# Side-chain choices in a minibinder for prefoldin subunit alpha

The starting design is a 78-residue helical minibinder that lies against the helices of prefoldin subunit alpha from Candidatus Lokiarchaeota archaeon. All structures and binding effects described here are computed, not measured.

Target sequence: MENPQQNAQALLYQLRYLREQRDMYSQQLEIINASLNNLINTKNTVENLKAVNDGEEILVPIGGILNLKAKVTNPDKVLLYAGHDVVIEKNLEDSIEYIDKMISQHNEQVEFLRERTQKLEQSIQQATQTLQNMSQGLGQNLGMVNE

Starting binder: PSPELLKKAQEAVYALFQLIIAEEIEDEDKEKAMELVEEVAKEMGDEESLAFLELAKASPDPLDAAFDVAIFLLSKLQ

Co-folded model of the target and the binder:
């Protein structure tokens, strides 16, 4: 049977590991949520293209503070990045369906990471409780109970 | 960081995510995803990444542990 100090050291290493994993999941959730926001904005832009006529002048936002004037050609279709360096032409409705699929996949990843984060928080709480109990036991053995 | 290594780490995370949520997993897909994580860890080459990979290989649930390794590697590259 291992001594209490070796058990406490192992639990401290486990607790550090769990906290690092929680922080990494939080970082990935921030990145995925930013990508999700970009997809939602892209969907809104594609929906707005339904009201744009061929050759119509529009403002293209750059970095949130600049707008470039441009003429729209063939606003009934867009070029879509489909992964693996493939670009395909799609009509607006098919593009919205594809963007919705990507939004759904991002939401699934968010929920997956949130569930894993919740399990990590529970494990962190249990490890913290165990360490607290071990610390109280050590204090009692060192005479804190003699009062 | 190498753009190619970052892309490999992103692919590893996504592949392992899909395998973890799948109802049925083919051994070939599992092996490919595990090899990708190992490739990324070895290309990074630091002690921490390699140690994490070895812990994942010894895990009773290697697929789940490999996802955590992939997330760790991606976090370092981002």
């Amino acid at each position: 049977m291992e001594n209490p100090q070796q058990n406490a050291q192992a639990l401290l290493y486990q607790l550090r590991y769990l906290r690092e994993q929680r922080d990494m999941y939080s970082q990935q959730l921030e990145i995925i949520n930013a990508s999700l926001n970009n997809l939602i904005n892209t969907k809104n832009t594609v929906e707005n293209l339904k009201a744009v006529n061929d050759g119509e002048e529009i403002l293209v936002p750059i970095g949130g503070i600049l707008n470039l004037k441009a003429k729209v050609t063939n606003p009934d279709k867009v070029l879509l990045y489909a992964g693996h360096d493939v670009v395909i032409e799609k009509n607006l409705e098919d593009s919205i369906e594809y963007i919705d699929k990507m939004i759904s996949q991002h939401n699934e990843q968010v929920e997956f990471l949130r569930e894993r984060t919740q399990k990590l928080e529970q494990s962190i709480q249990q490890a913290t409780q165990t360490l607290q109990n071990m610390s109280q036991g050590l204090g009692q053995n060192l005479g804190m109970v003699n009062e | 960081p190498s753009p190619e290594l970052l892309k490999k780490a992103q692919e590893a995370v996504y592949a392992l995510f899909q395998l973890i949520i799948a109802e049925e997993i083919e051994d070939e897909d599992k092996e490919k995803a595990m090899e990708l994580v190992e490739e990324v860890a070895k290309e990074m080459g630091d002690e921490e990444s390699l140690a994490f990979l070895e812990l994942a290989k010894a895990s009773p649930d290697p697929l789940d542990a490999a996802f955590d390794v992939a997330i760790f590697l991606l976090s370092k590259l981002q």

Binder helix 4 supplies much of the interface: F67 rests against target F112, L113 and R116, D64 and D68 form salt bridges with that arginine, and I71 and F72 cover target M24. From binder helix 1, F17, I20 and I21 gather around target F112, while F52 on helix 3 meets target Y17.

## Trial 1: D64Y/F72V

On binder helix 4, D64 pairs with target R116 and F72 touches target M24. Replacing both is predicted to destabilize the complex. No reliable bound structure emerges, but losing a charge pair and shrinking a hydrophobic contact could each contribute.

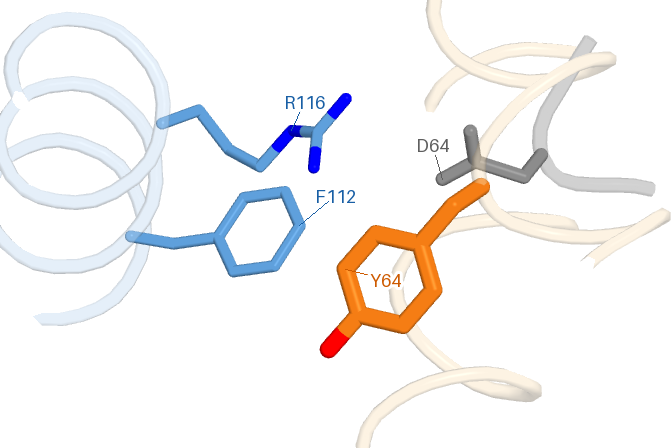
D64Y near target F112 and R116, with the old side chain gray, the new one orange and target residues blue. The close-ups each come from a single predicted structure, whose polar contacts are dashed; the text goes by what most predictions agree on, which may be fewer bonds.

## Trial 2: F52Q/L55A

Both positions lie on binder helix 3, where F52 leans on target Y17 and L55 has no lasting target contact. The pair is predicted to destabilize the complex strongly, and the binder's placement is uncertain. Glutamine gives up aromatic packing, while alanine may leave the binder's own fold less well supported.

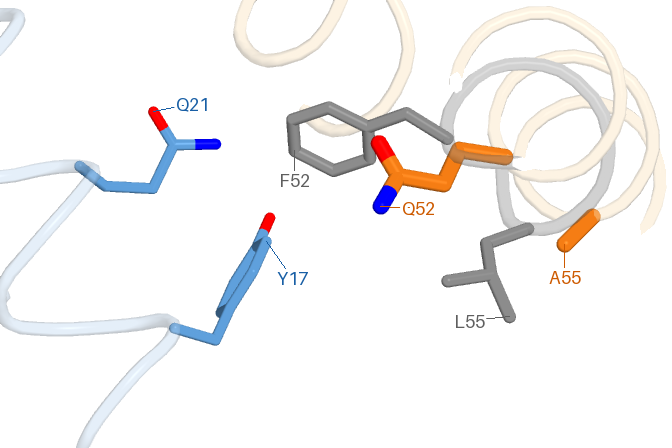
F52Q/L55A overlaid on the earlier pose, beside target Y17 and Q21.

## Trial 3: D64Y/L74T

These substitutions replace binder D64, a partner of target R116, and L74, which lies against target Q28. Severe destabilization is predicted. With no dependable model, the cause is open: tyrosine lacks the negative charge, and threonine suits a helix less well than leucine.

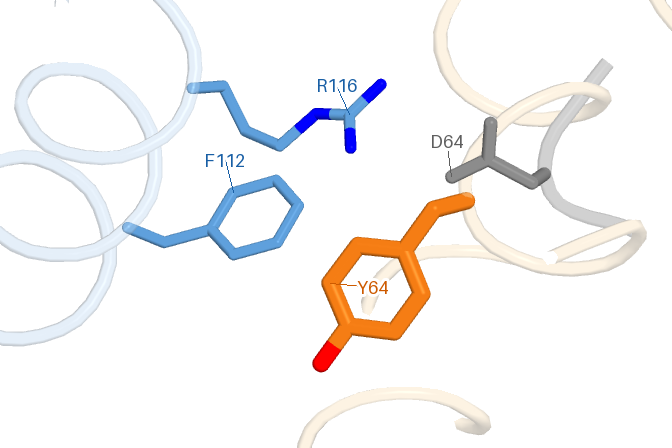
D64Y with target F112 and R116.

## Trial 4: P3E/L55S

Neither binder P3, on helix 1, nor L55 touches the target consistently. Changing them is predicted to destabilize the complex greatly, leaving no clear binding geometry. Contacts do not explain this, although a second setback involving L55 suggests a role within the binder.

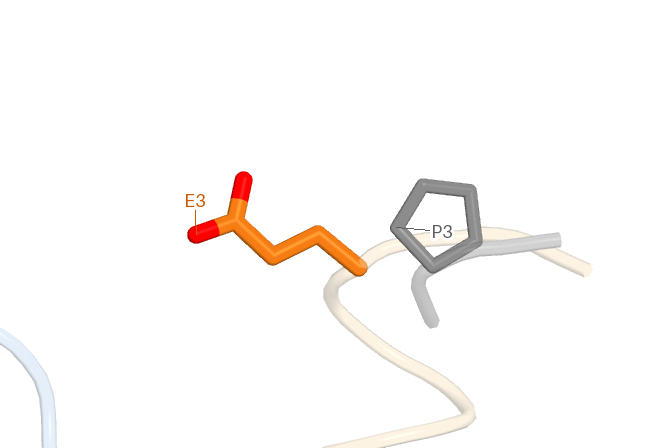
P3E, with no target residue near enough to draw.

## Trial 5: I20S/F67L/Q78F

Binder I20 and F67 both meet target F112, with F67 also reaching L113 and R116; the binder's terminal Q78 hydrogen-bonds to target Q28. Together the substitutions are predicted to destabilize the complex sharply. The new contacts are unresolved, but thinner hydrophobic cover or the missing hydrogen bond may be responsible.

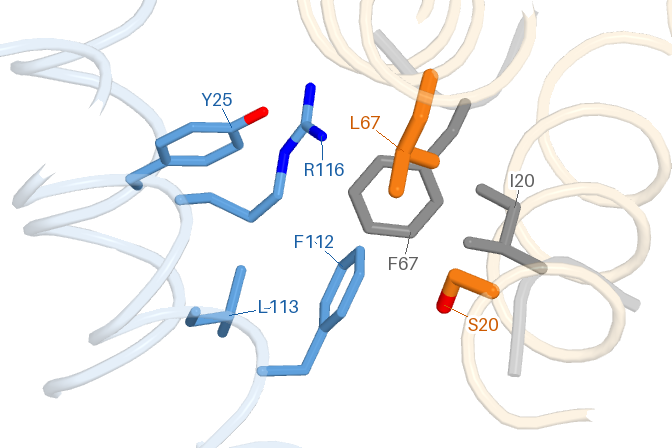
F67L and I20S among target Y25, F112, L113 and R116.

## Trial 6: F17V/F52S/L74M

Binder F17 lies across target E108, Q109 and F112, while binder F52 and L74 touch target Y17 and Q28, respectively. The prediction is a much less stable complex with no settled arrangement. Removing two aromatic rings plausibly costs packing, though no substitution can be singled out.

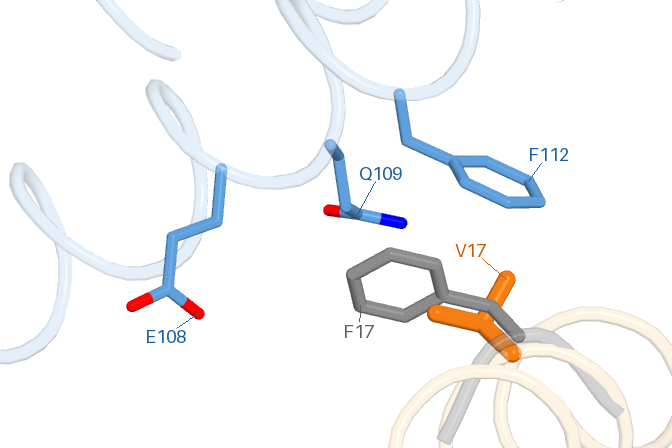
F17V superimposed on the earlier pose, with target E108, Q109 and F112.

## Trial 7: F52Y/F72Y

Binder F52 and F72, which contact target Y17 and M24 respectively, each gain a hydroxyl. This is predicted to destabilize the complex. The tyrosines cannot be placed reliably; one possibility is that a hydroxyl loses water without finding a hydrogen-bond partner.

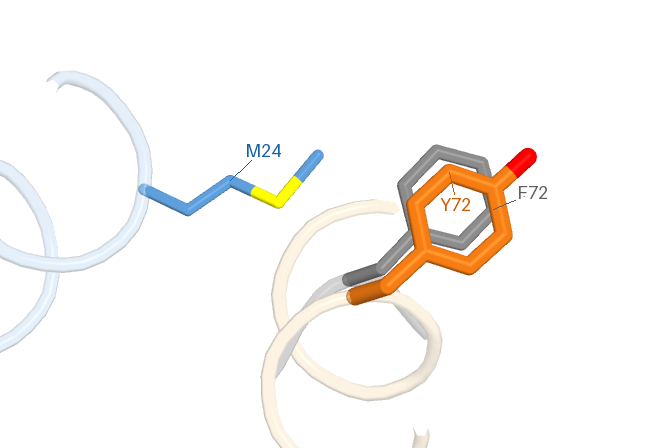
F72Y next to target M24.

## Trial 8: F17T/F67V

Binder F17 and F67 flank target F112 from helices 1 and 4. Their replacement is predicted to destabilize the complex heavily, so the starting design remains the best design so far. The bound geometry is uncertain, but short, branched side chains probably cannot fill the space the rings occupy.

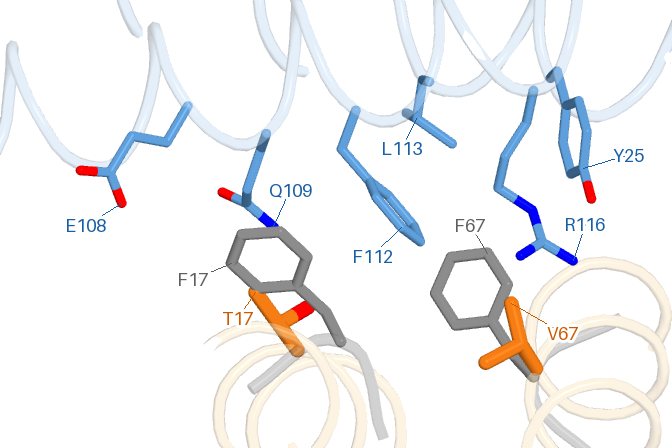
F17T/F67V mapped onto the earlier pose, with target Y25, E108, Q109, F112, L113 and R116.

## Trial 9: F72R

Binder F72, resting on target M24, now changes alone. Arginine is predicted to stabilize the complex greatly, and this becomes the best design so far.

R72 keeps the M24 contact and adds a salt bridge to target E20. Its hydrocarbon stem and charged tip likely suit this boundary between nonpolar and acidic surface, where valine and tyrosine offer no charge. Elsewhere, binder D64 and D68 gain backbone hydrogen bonds with target R116 and Q21, respectively, and binder S75 meets target M24.

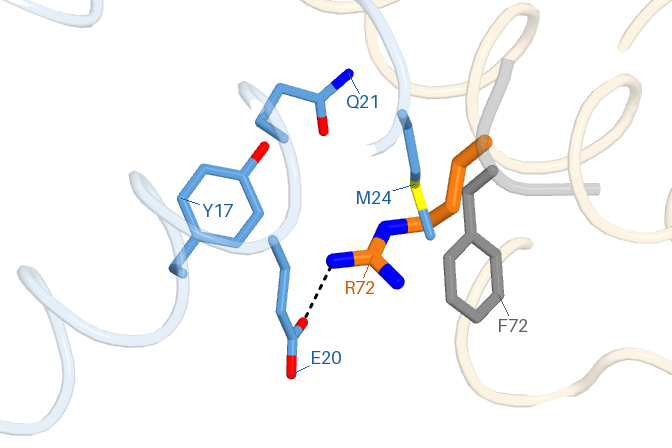
F72R amid target Y17, E20, Q21 and M24.

## Trial 10: F67D

In the design carrying R72, binder F67 nestles among target Y25, F112, L113 and R116. Aspartate is predicted to destabilize the complex severely, and no trustworthy pose results. Despite the nearby arginine, this site appears to need a large ring more than a negative charge.

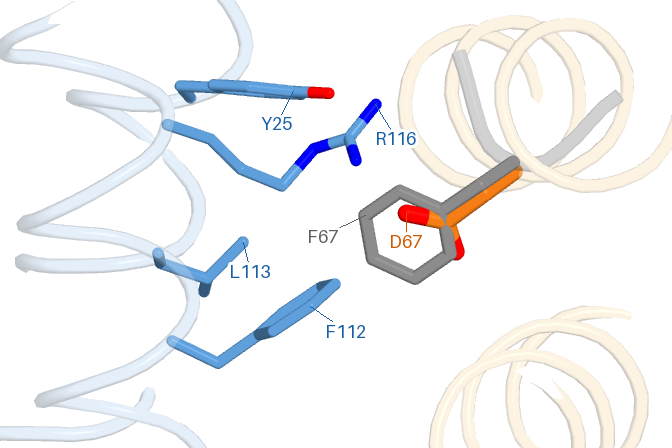
F67D overlaid on the earlier pose, with target Y25, F112, L113 and R116.

## Trial 11: K7R

K7, on binder helix 1, hydrogen-bonds to H84 in a target loop. Predicted stability is essentially unchanged by the substitution, which is set aside. R7 only grazes H84, suggesting that this peripheral site makes little distinction between the two basic residues.

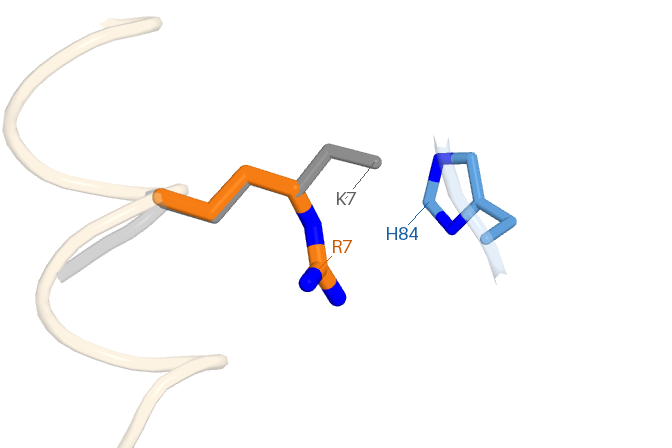
K7R beside target H84.

## Trial 12: D64M/R72S

Binder D64 pairs with target R116, and binder R72 engages target E20 and M24. The double substitution is predicted to destabilize the complex strongly. Its structure is uncertain, but neither replacement can form a salt bridge, a likely source of the loss.

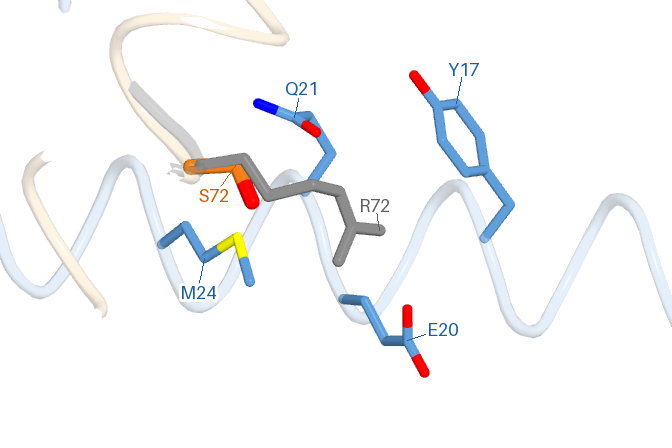
R72S placed on the earlier pose, with target Y17, E20, Q21 and M24.

## Trial 13: L55A/F67Y

Binder L55 has no regular target partner, whereas F67 occupies the patch around target F112 and L113. A large destabilization is predicted. The binder sits differently, with Y67 against target Q9 and L12 and A55 still lacking steady contact. Every variant that shrinks L55 fares badly, hinting at weakened internal support, although none changes it alone.

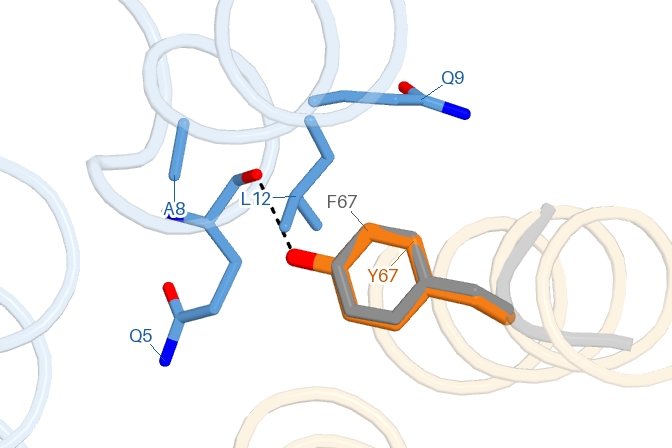
F67Y with the old binder superimposed on the new pose, near target Q5, A8, Q9 and L12.

## Trial 14: K7R/I21R

On binder helix 1, K7 bonds to target H84 and I21 touches target F112. This combination is predicted to stabilize the complex, and both substitutions join R72 in the best design so far.

R21 lies along target E108 and forms a salt bridge with it, while R7 merely brushes H84. Since K7R alone makes little difference, the new charge pair probably accounts for the gain.

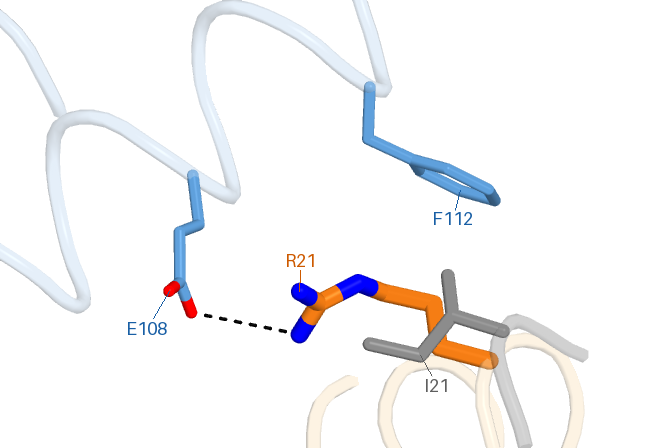
I21R with target E108 and F112.

## Trial 15: F17M/L53Y/F67Y

Binder F17 contacts target E108, Q109 and F112, and binder F67 contacts target Y25, F112, L113 and R116. L53, on binder helix 3, has no persistent target contact. The trio is predicted to stabilize the complex and is carried forward.

M17 keeps its predecessor's partners, Y67 keeps all but Y25, and Y53 gains none. Binder Y14 now touches target Q105 and hydrogen-bonds to E108, and binder S75 hydrogen-bonds to target Q27. The backbone hydrogen bonds of binder D64 and D68 disappear, as does a contact between binder R72 and target Q21. A subtle resettling may explain the benefit, but the credit cannot be divided. Tyrosine at 67 is evidently tolerated here, with L55 intact.

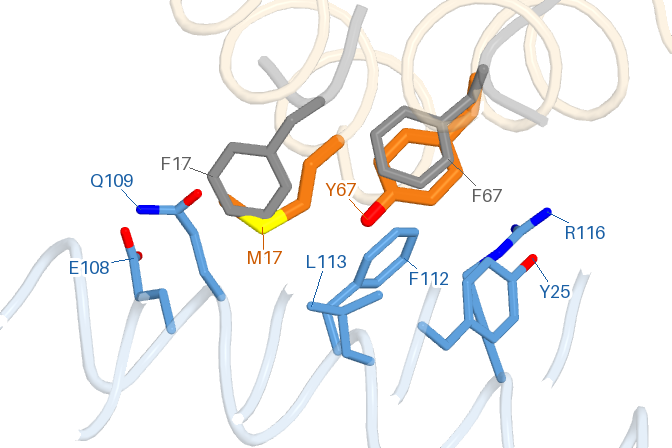
F67Y and F17M among target Y25, E108, Q109, F112, L113 and R116.

## Trial 16: R7Q/M17I/S75L

Binder R7 now rests on and hydrogen-bonds to target H84, binder M17 spans target E108, Q109 and F112, and binder S75 bonds to target Q27. The substitutions are predicted to leave stability about the same and are not kept.

L75 contacts target M24, Q27 and Q28, but I17 no longer reaches E108 and Q7 only skims the H84 loop. Binder Q18 gains a hydrogen bond to target E108 as binder R21 loses its salt bridge there. Such gains and losses plausibly cancel.

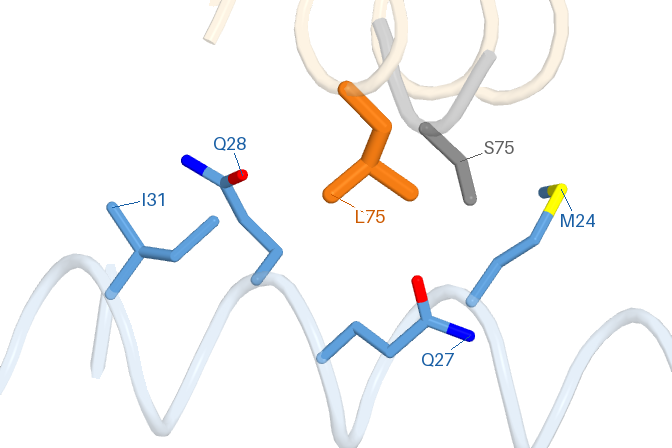
S75L beside target M24, Q27, Q28 and I31.

## What the target wants from a binder

The best design overall comes from trial 15 and carries K7R/F17M/I21R/L53Y/F67Y/F72R. Its complex is confidently modelled and predicted to be far more stable than the starting one.

Final binder: PSPELLRKAQEAVYALMQLIRAEEIEDEDKEKAMELVEEVAKEMGDEESLAFYELAKASPDPLDAAYDVAIRLLSKLQ

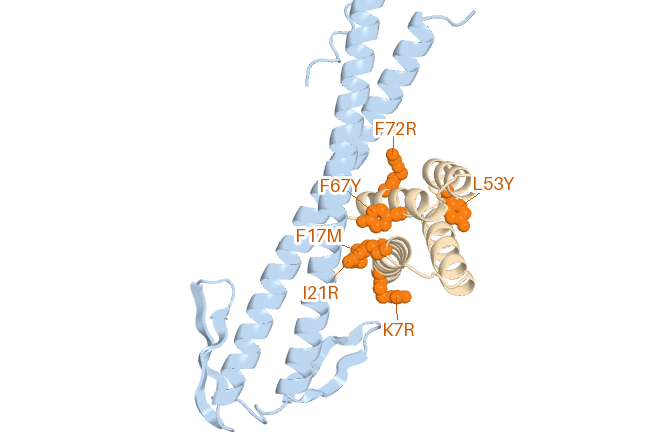
The whole final complex, with the target pale blue, the binder pale orange and side chains that differ from the start as orange spheres.

The predictions favor a hydrophobic center around target F112 and L113, built from an aromatic ring at binder position 67, a sizeable nonpolar residue at 17, and I20. Binder I71, L74 and F52 extend the packing onto the target helix bearing Y17, M24 and Q28.

Around this center they favor complementary charges: binder R72 facing target E20, the best-isolated gain; binder R21 facing target E108; and binder D64 and D68 facing target R116. Binder positions 7 and 75 appear more permissive.

The clearest predicted liability is aspartate at binder position 67. Combined substitutions also argue against valine or threonine at 17, removing the charge at 64, replacing F52, and shrinking L55, which may matter without steadily touching the target.